# Fitting a helical minibinder to NAD(P)H-dependent oxidoreductase subunit E

This site on NAD(P)H-dependent oxidoreductase subunit E mixes greasy and aromatic side chains with charged ones. A binder must cover the nonpolar surface while leaving nearby polar groups with partners or access to water.

Target sequence, possibly one domain of the protein: MTVLSEHILEEIRDLPSKFPQPRSAVMPALDLAQEELGHLTPEAMTEVAHELQLDPGYVEGVATFYTLFHLAPTGKHRFYVCTNLSCMLRGADDVVARLKSEIGVHEPGEVSKDGLFSYEEVECLGACEYAPMCRVDHAYHYDLTPDSIARLVAERRNGGSAVAAPKKARAPRKRKADA

Starting binder, a 66-residue minibinder: SRERLRMLQRNLYQVQQMLIRLRARLRRLERNPGSARVRKEIAAVKKSIMMHELEVDFLKYQIRNV

The predicted pose of the binder on its target:
Amino acid sequence: MTVLSEHILEEIRDLPSKFPQPRSAVMPALDLAQEELGHLTPEAMTEVAHELQLDPGYVEGVATFYTLFHLAPTGKHRFYVCTNLSCMLRGADDVVARLKSEIGVHEPGEVSKDGLFSYEEVECLGACEYAPMCRVDHAYHYDLTPDSIARLVAERRNGGSAVAAPKKARAPRKRKADA
Amino acid sequence: SRERLRMLQRNLYQVQQMLIRLRARLRRLERNPGSARVRKEIAAVKKSIMMHELEVDFLKYQIRNV
């Protein structure tokens, strides 16, 4: 008994042939599963791993690392803050504390009350030499301070668009824009 | 869809630039391997490289299917 439809499982099974290395099929496979279910569950990730003949731990590791995948409801703007040892020595904990205060959350993965924000702590985003750093909305930000991450939040709160990725059950709505 | 293509291409460029930095970081760490701290950081950088390589492949796939 599977949570993914037979059609989606067949599409997933076909993906590895489309990539130079078969394990690269993991991200598009998770994207298909998320599109069908609205978010990823442990059962769905296990089914993806089975169809791709990959380790379930590897599949879960990819699913939890990237901004594209939701294991639970997330904020529209998801911050990924590097907190490995090198980043922490450069003050990443102060940056995280300010981010939590600005968006009103206490734990990673928690969604702010306005639904706009959440954050995750990650081991390395690739530029620890420029730490503290984060990634949000596919953009990297370096040399962060508590003030500069607060500005990133304020910019997205004041000028944020309502564009959640529209690969869901929701059609674009005719709502009066704040103009 | 030209706007989506431009967005995907910009994201691909950013991830590719990050990979260049990660690989340079890895090379520097591997020249000075001594401590358990450095070996742990090497492992973290290698994981990050793999994840960004997966993202490159996915972005290229998305660009092909725009």
């Amino acid at each position: 008994m599977t949570v993914l439809s037979e059609h989606i499982l067949e599409e997933i099974r076909d993906l590895p042939s489309k990539f130079p290395q078969p394990r690269s099929a993991v991200m598009p496979a998770l994207d298909l599963a998320q599109e069908e279910l609205g978010h990823l569950t442990p059962e769905a990730m296990t089914e993806v791993a089975h169809e791709l003949q990959l380790d379930p731990g590897y599949v879960e590791g990819v699913a939890t690392f990237y901004t594209l995948f939701h294991l639970a409801p997330t904020g529209k703007h998801r911050f990924y803050v590097c907190t490995n040892l090198s980043c922490m020595l450069r003050g990443a904990d102060d940056v995280v504390a300010r981010l939590k205060s600005e968006i009103g959350v206490h734990e990673p993965g928690e969604v702010s009350k306005d639904g706009l924000f959440s954050y995750e702590e990650v081991e390395c985003l690739g530029a620890c030499e420029y730490a503290p750093m984060c990634r949000v909305d596919h953009a990297y930000h370096y040399d962060l301070t508590p003030d500069s991450i607060a500005r990133l939040v304020a910019e997205r709160r004041n000028g944020g668009s309502a564009v959640a990725a529209p690969k869901k059950a929701r059609a674009p709505r005719k709502r009066k824009a704040d103009a | 869809s030209r706007e989506r293509l431009r967005m995907l291409q910009r994201n691909l460029y950013q991830v590719q630039q990050m990979l260049i930095r990660l690989r340079a970081r890895l090379r520097r760490l591997e020249r000075n391997p001594g401590s358990a701290r450095v070996r742990k950081e090497i492992a973290a950088v290698k994981k990050s490289i793999m994840m960004h390589e997966l993202e490159v492949d996915f972005l290229k796939y998305q660009i092909r299917n725009v």

The binder meets the site with two helices, mainly the second. Each variant is compared with its parent, the best design so far. All structures and outcomes here come from computation, not from experiment.

## 1. M50D/F58Y

Predicted affinity for the M50D/F58Y variant goes up. Both replacements sit in helix 2. Met50 merely rests against target Arg23 and Tyr58, whereas Asp50 forms a salt bridge with the arginine and a hydrogen bond with the tyrosine. The binder's own Tyr58 keeps the phenylalanine's packing on target Met27, Pro28 and Asp31, loses Leu68, and hydrogen-bonds to Asp31. Either replacement could be responsible, and both carry forward.

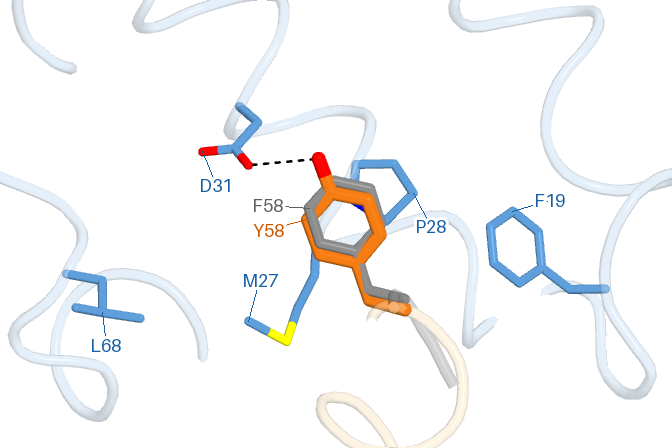
F58Y near target Met27, Pro28 and Asp31, with the old side chain gray, the new one orange and target residues blue. Only one of the repeated predictions is pictured each time, with dashes for its possible hydrogen bonds; the text follows the consensus of the predictions, so the two can differ.

## 2. R4F/D57N

The R4F/D57N variant shows reduced binding in the prediction. In helix 1, Phe4 reaches target Arg170, where Arg4 had no steady partner. In helix 2, Asn57 keeps the aspartate's hydrogen bond to target Ser24 but loses contact with Pro20. Each replacement removes a charge, and their effects cannot be separated.

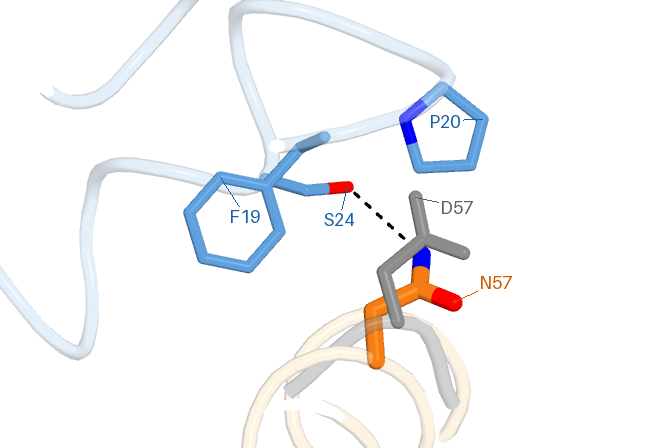
D57N beside target Phe19, Pro20 and Ser24.

## 3. S48A/Y58M

Against the parent, S48A/Y58M is predicted to lose on binding. Ser48 in helix 2 lies against target Phe65, while alanine only grazes Leu125. Met58 retains target Met27 but gives up Pro28 and Asp31. A flexible chain may cover this patch less well than a ring, though the serine replacement could also contribute.

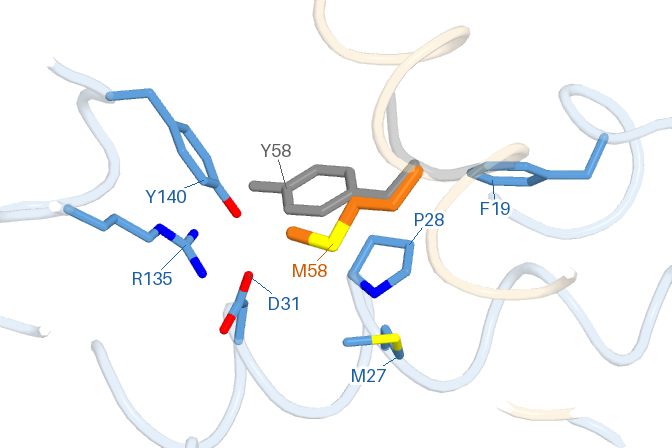
Y58M near target Met27, Pro28 and Asp31, with the old binder overlaid on the new pose.

## 4. Q62K

If the binder takes on Q62K, its engagement with the target is expected to be impaired. Gln62, late in helix 2, has no steady partner, and lysine just brushes target Asp31 without forming a salt bridge. Elsewhere, binder His52 leaves target Phe65, and binder Asp57 trades Pro20 for Phe19. These small changes offer no clear explanation.

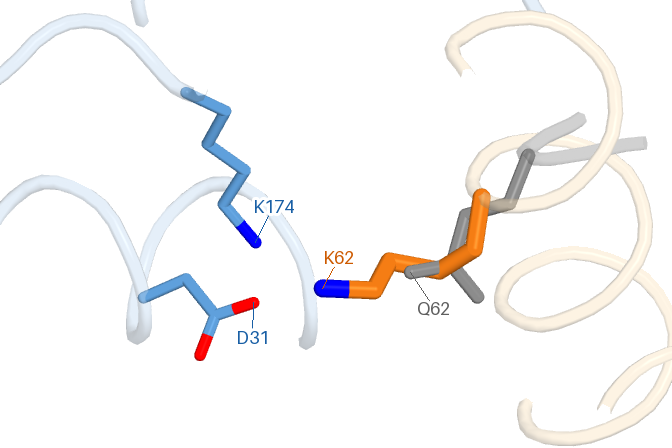
Q62K with target Asp31 and Lys174.

## 5. E55M

The E55M variant's computed affinity increases. Glu55 in helix 2 lies against target Met27 and Tyr66 and forms a salt bridge with Arg135. Methionine gives up the bridge and keeps both packing partners. Holding a carboxylate against these largely nonpolar neighbors probably costs more in lost hydration than the bridge repays. Met55 joins the parent.

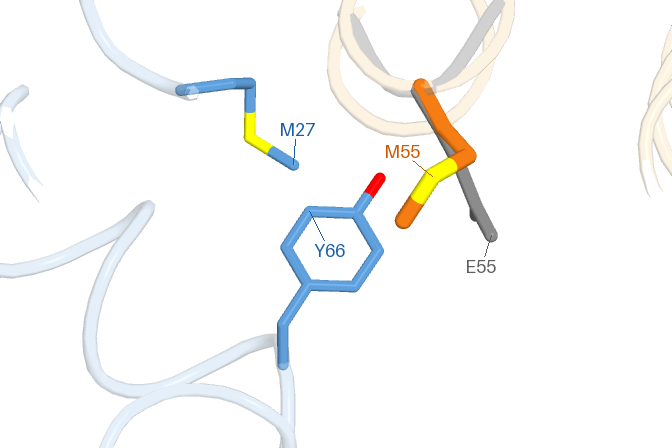
E55M beside target Met27 and Tyr66, with the old binder overlaid on the new pose.

## 6. D50E

In the modelled complex, D50E binds less favorably than the parent. Glutamate reproduces the aspartate's contacts with target Arg23 and Tyr58, but the pose shifts and binder Glu53 loses its own salt bridge to Arg23. The extra methylene may spoil a spacing that lets two acids share one arginine.

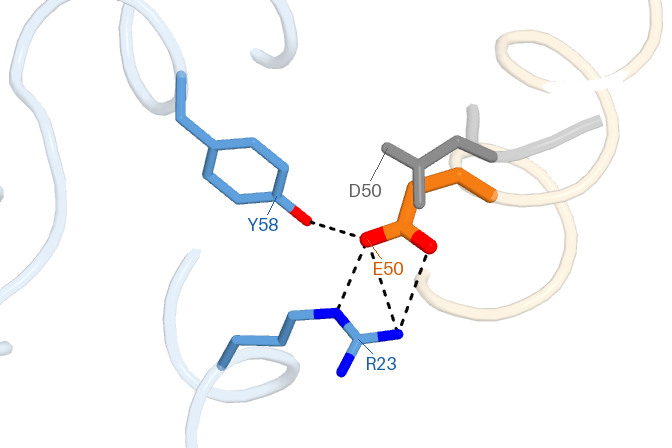
D50E beside target Arg23 and Tyr58.

## 7. D50Y/M55I

Predicted affinity for D50Y/M55I goes down sharply. Tyr50 still hydrogen-bonds to target Tyr58, but the salt bridges to Arg23 from positions 50 and 53 both disappear. Ile55 keeps target Met27 and Tyr66 and adds Phe65, while binder Met51 loses its packing and backbone hydrogen bond with Tyr66. Either the lost charge or the branched isoleucine could account for the drop.

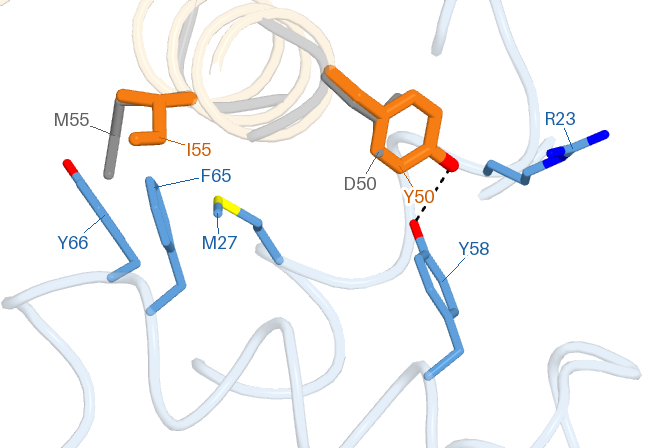
D50Y/M55I among target Arg23, Met27, Tyr58, Phe65 and Tyr66, with the old binder overlaid on the new pose.

## 8. V15W

The V15W variant shows improved binding in the prediction. Val15 in helix 1 makes no steady contact, but the much larger tryptophan reaches target Tyr66, already touched by binder Met51 and Met55. The pose adjusts, and binder Tyr58 packs against target Asp31 again, a contact lost with E55M. The indole plausibly helps by burying more aromatic surface. Trp15 is carried forward.

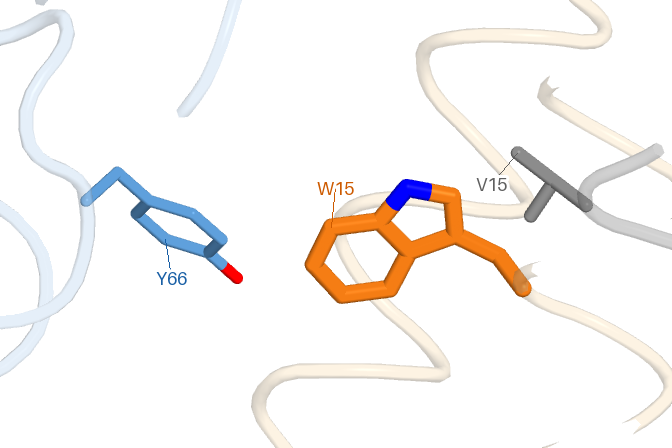
V15W beside target Tyr66.

## 9. R10E/D50M

Against the parent, R10E/D50M is predicted to lose on binding. Arg10 in helix 1 only skims target Gly126 and Ala127, and glutamate has no steady partner. Restoring Met50 leaves packing on target Arg23 but removes the salt bridge and the hydrogen bond to target Tyr58, and the pose shifts. This fits a preference for aspartate, although the charge reversal at position 10 may matter too.

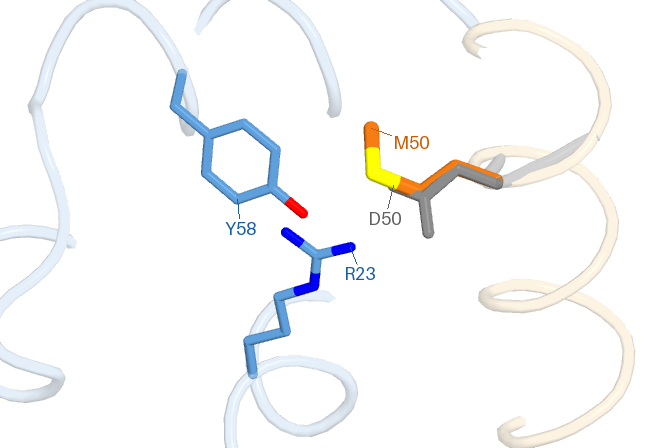
D50M beside target Arg23 and Tyr58, with the old binder overlaid on the new pose.

## 10. M7T

With M7T, engagement with the target is expected to be preserved. Met7 in helix 1 rests on target Tyr140, whereas the shorter threonine makes no steady contact and the pose moves. That contact seems to contribute little. Without a gain, the parent keeps Met7.

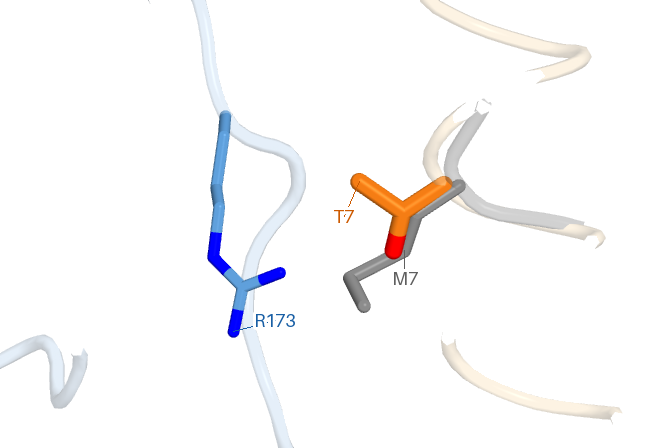
M7T with target Arg173, with the old binder overlaid on the new pose.

## 11. Y58H

The Y58H variant's predicted affinity decreases. Like tyrosine, histidine touches target Met27 and Pro28 and hydrogen-bonds to Asp31, but it no longer packs against that aspartate. The pose shifts, and binder Asp57 leaves target Pro20. The hydrogen bond apparently cannot make up for a smaller, more polar ring.

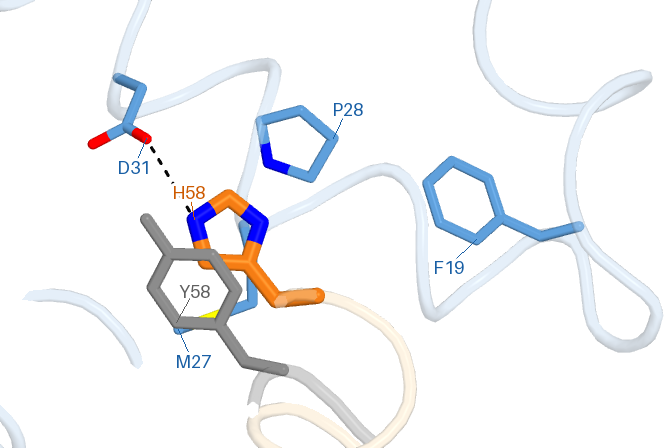
Y58H near target Phe19, Met27, Pro28 and Asp31.

## 12. E3Q/R64L

In the modelled complex, E3Q/R64L binds about as favorably as the parent. Neither glutamate nor glutamine at position 3, early in helix 1, has a steady partner. At the end of helix 2, Leu64 loses the arginine's hydrogen bond to the backbone of target Lys18, and the pose shifts. That peripheral bond appears dispensable. Neither replacement is kept.

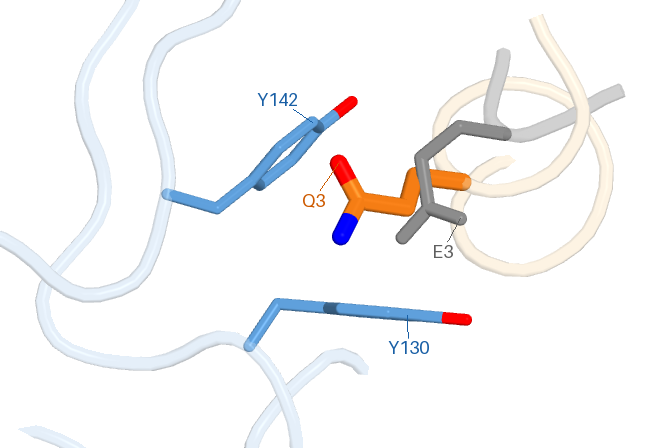
E3Q with target Tyr130 and Tyr142.

## 13. L54I

Predicted affinity for L54I stays about the same. Leu54, in the middle of the helix 2 interface, nestles among target Arg23, Ser24, Val26, Met27 and Val62. Isoleucine shifts the pose and loses Arg23 and Val26 but holds the others. Similar nonpolar bulk seems sufficient despite the different branching. The parent retains leucine.

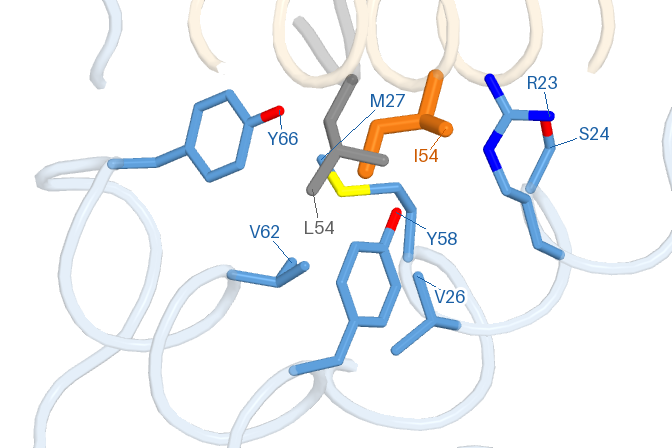
L54I among target Arg23, Ser24, Val26, Met27 and Val62.

## 14. Y58F

The Y58F variant shows essentially unchanged binding in the prediction. Phenylalanine packs on target Met27, Pro28 and Asp31 without the tyrosine's hydrogen bond, while binder Asp57 gains contact with target Phe19 and a hydrogen bond to Gln21. The six-membered ring seems to matter more than its hydroxyl. This also suggests that M50D drove the first variant's gain, although the surrounding sequence has since changed. Tyr58 stays.

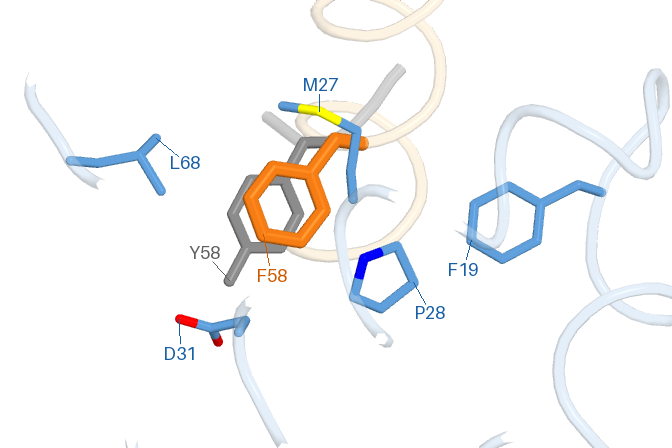
Y58F near target Met27, Pro28, Asp31 and Leu68.

## 15. E3H/L54K

Against the parent, E3H/L54K is predicted to lose heavily on binding. His3, like Glu3, has no steady target contact. Lys54 keeps only target Met27 from the leucine's partners, and the binder adopts a different pose. Placing a positive charge in a largely nonpolar hollow beside target Arg23 is the likelier cause, though it is not tested alone.

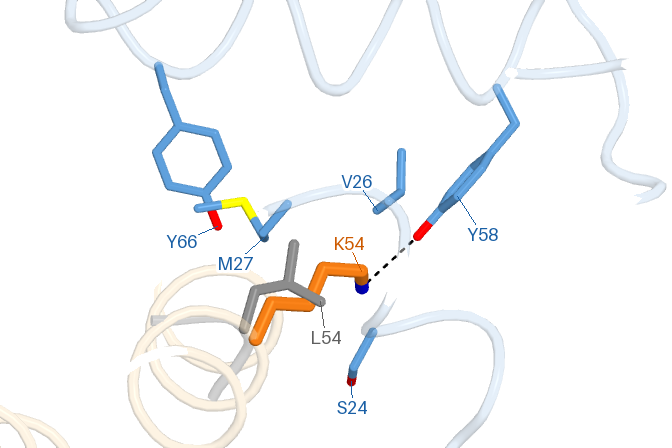
L54K near target Ser24, Val26 and Met27, with the old binder overlaid on the new pose.

## 16. E3K/L54A

If the binder takes on E3K/L54A, its engagement is expected to be severely impaired. No reliable pose emerges, so the new contacts cannot be read. Alanine would leave much of the leucine's space empty, a plausible cause given that Glu3 has no steady partner. An effect of the charge reversal cannot be excluded.

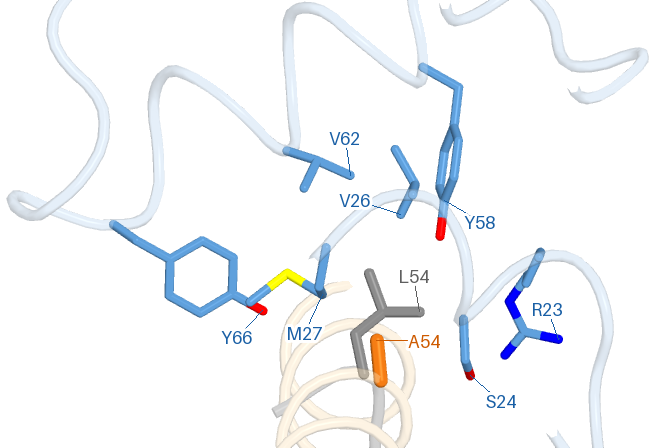
L54A among target Arg23, Ser24, Val26, Met27 and Val62, with the variant overlaid on the parent's pose.

## What the predictions favor

The best design is variant 8, carrying V15W/M50D/E55M/F58Y. It has a confidently modelled interface and is predicted to bind far better than the starting design.

Final sequence: SRERLRMLQRNLYQWQQMLIRLRARLRRLERNPGSARVRKEIAAVKKSIDMHELMVDYLKYQIRNV

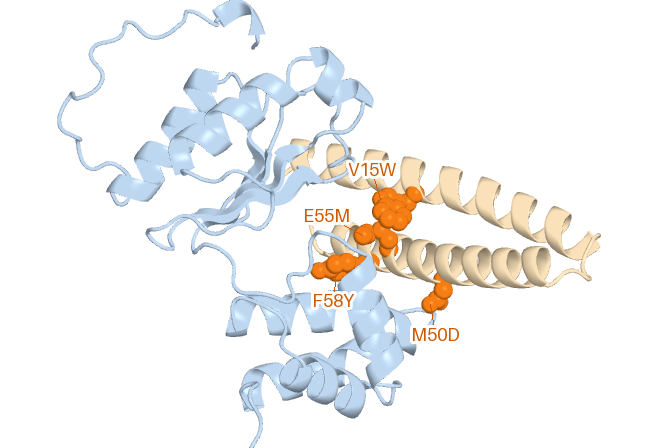
The final complex, with the target pale blue, the binder pale orange and side chains that differ from the start as orange spheres.

The predictions favor a nonpolar core along helix 2. Binder position 54 suits leucine or isoleucine, and position 58 suits tyrosine or phenylalanine over target Met27 and Pro28. Methionine is preferred to glutamate at 55, where it joins binder Met51 and, from helix 1, Trp15 around target Tyr66.

Beside this core, the short acid Asp50 pairs with target Arg23 and Tyr58, supported by binder Glu53. Binder Asp57 hydrogen-bonds to target Ser24, though its importance is not isolated. The contacts of binder Met7 and Arg64 appear optional.

Avoid glutamate at 50, histidine at 58 and lysine at 62, each of which lowers predicted binding on its own. Paired replacements also argue, less directly, against removing the charge at 50, placing methionine at 58, and especially putting lysine or alanine at 54.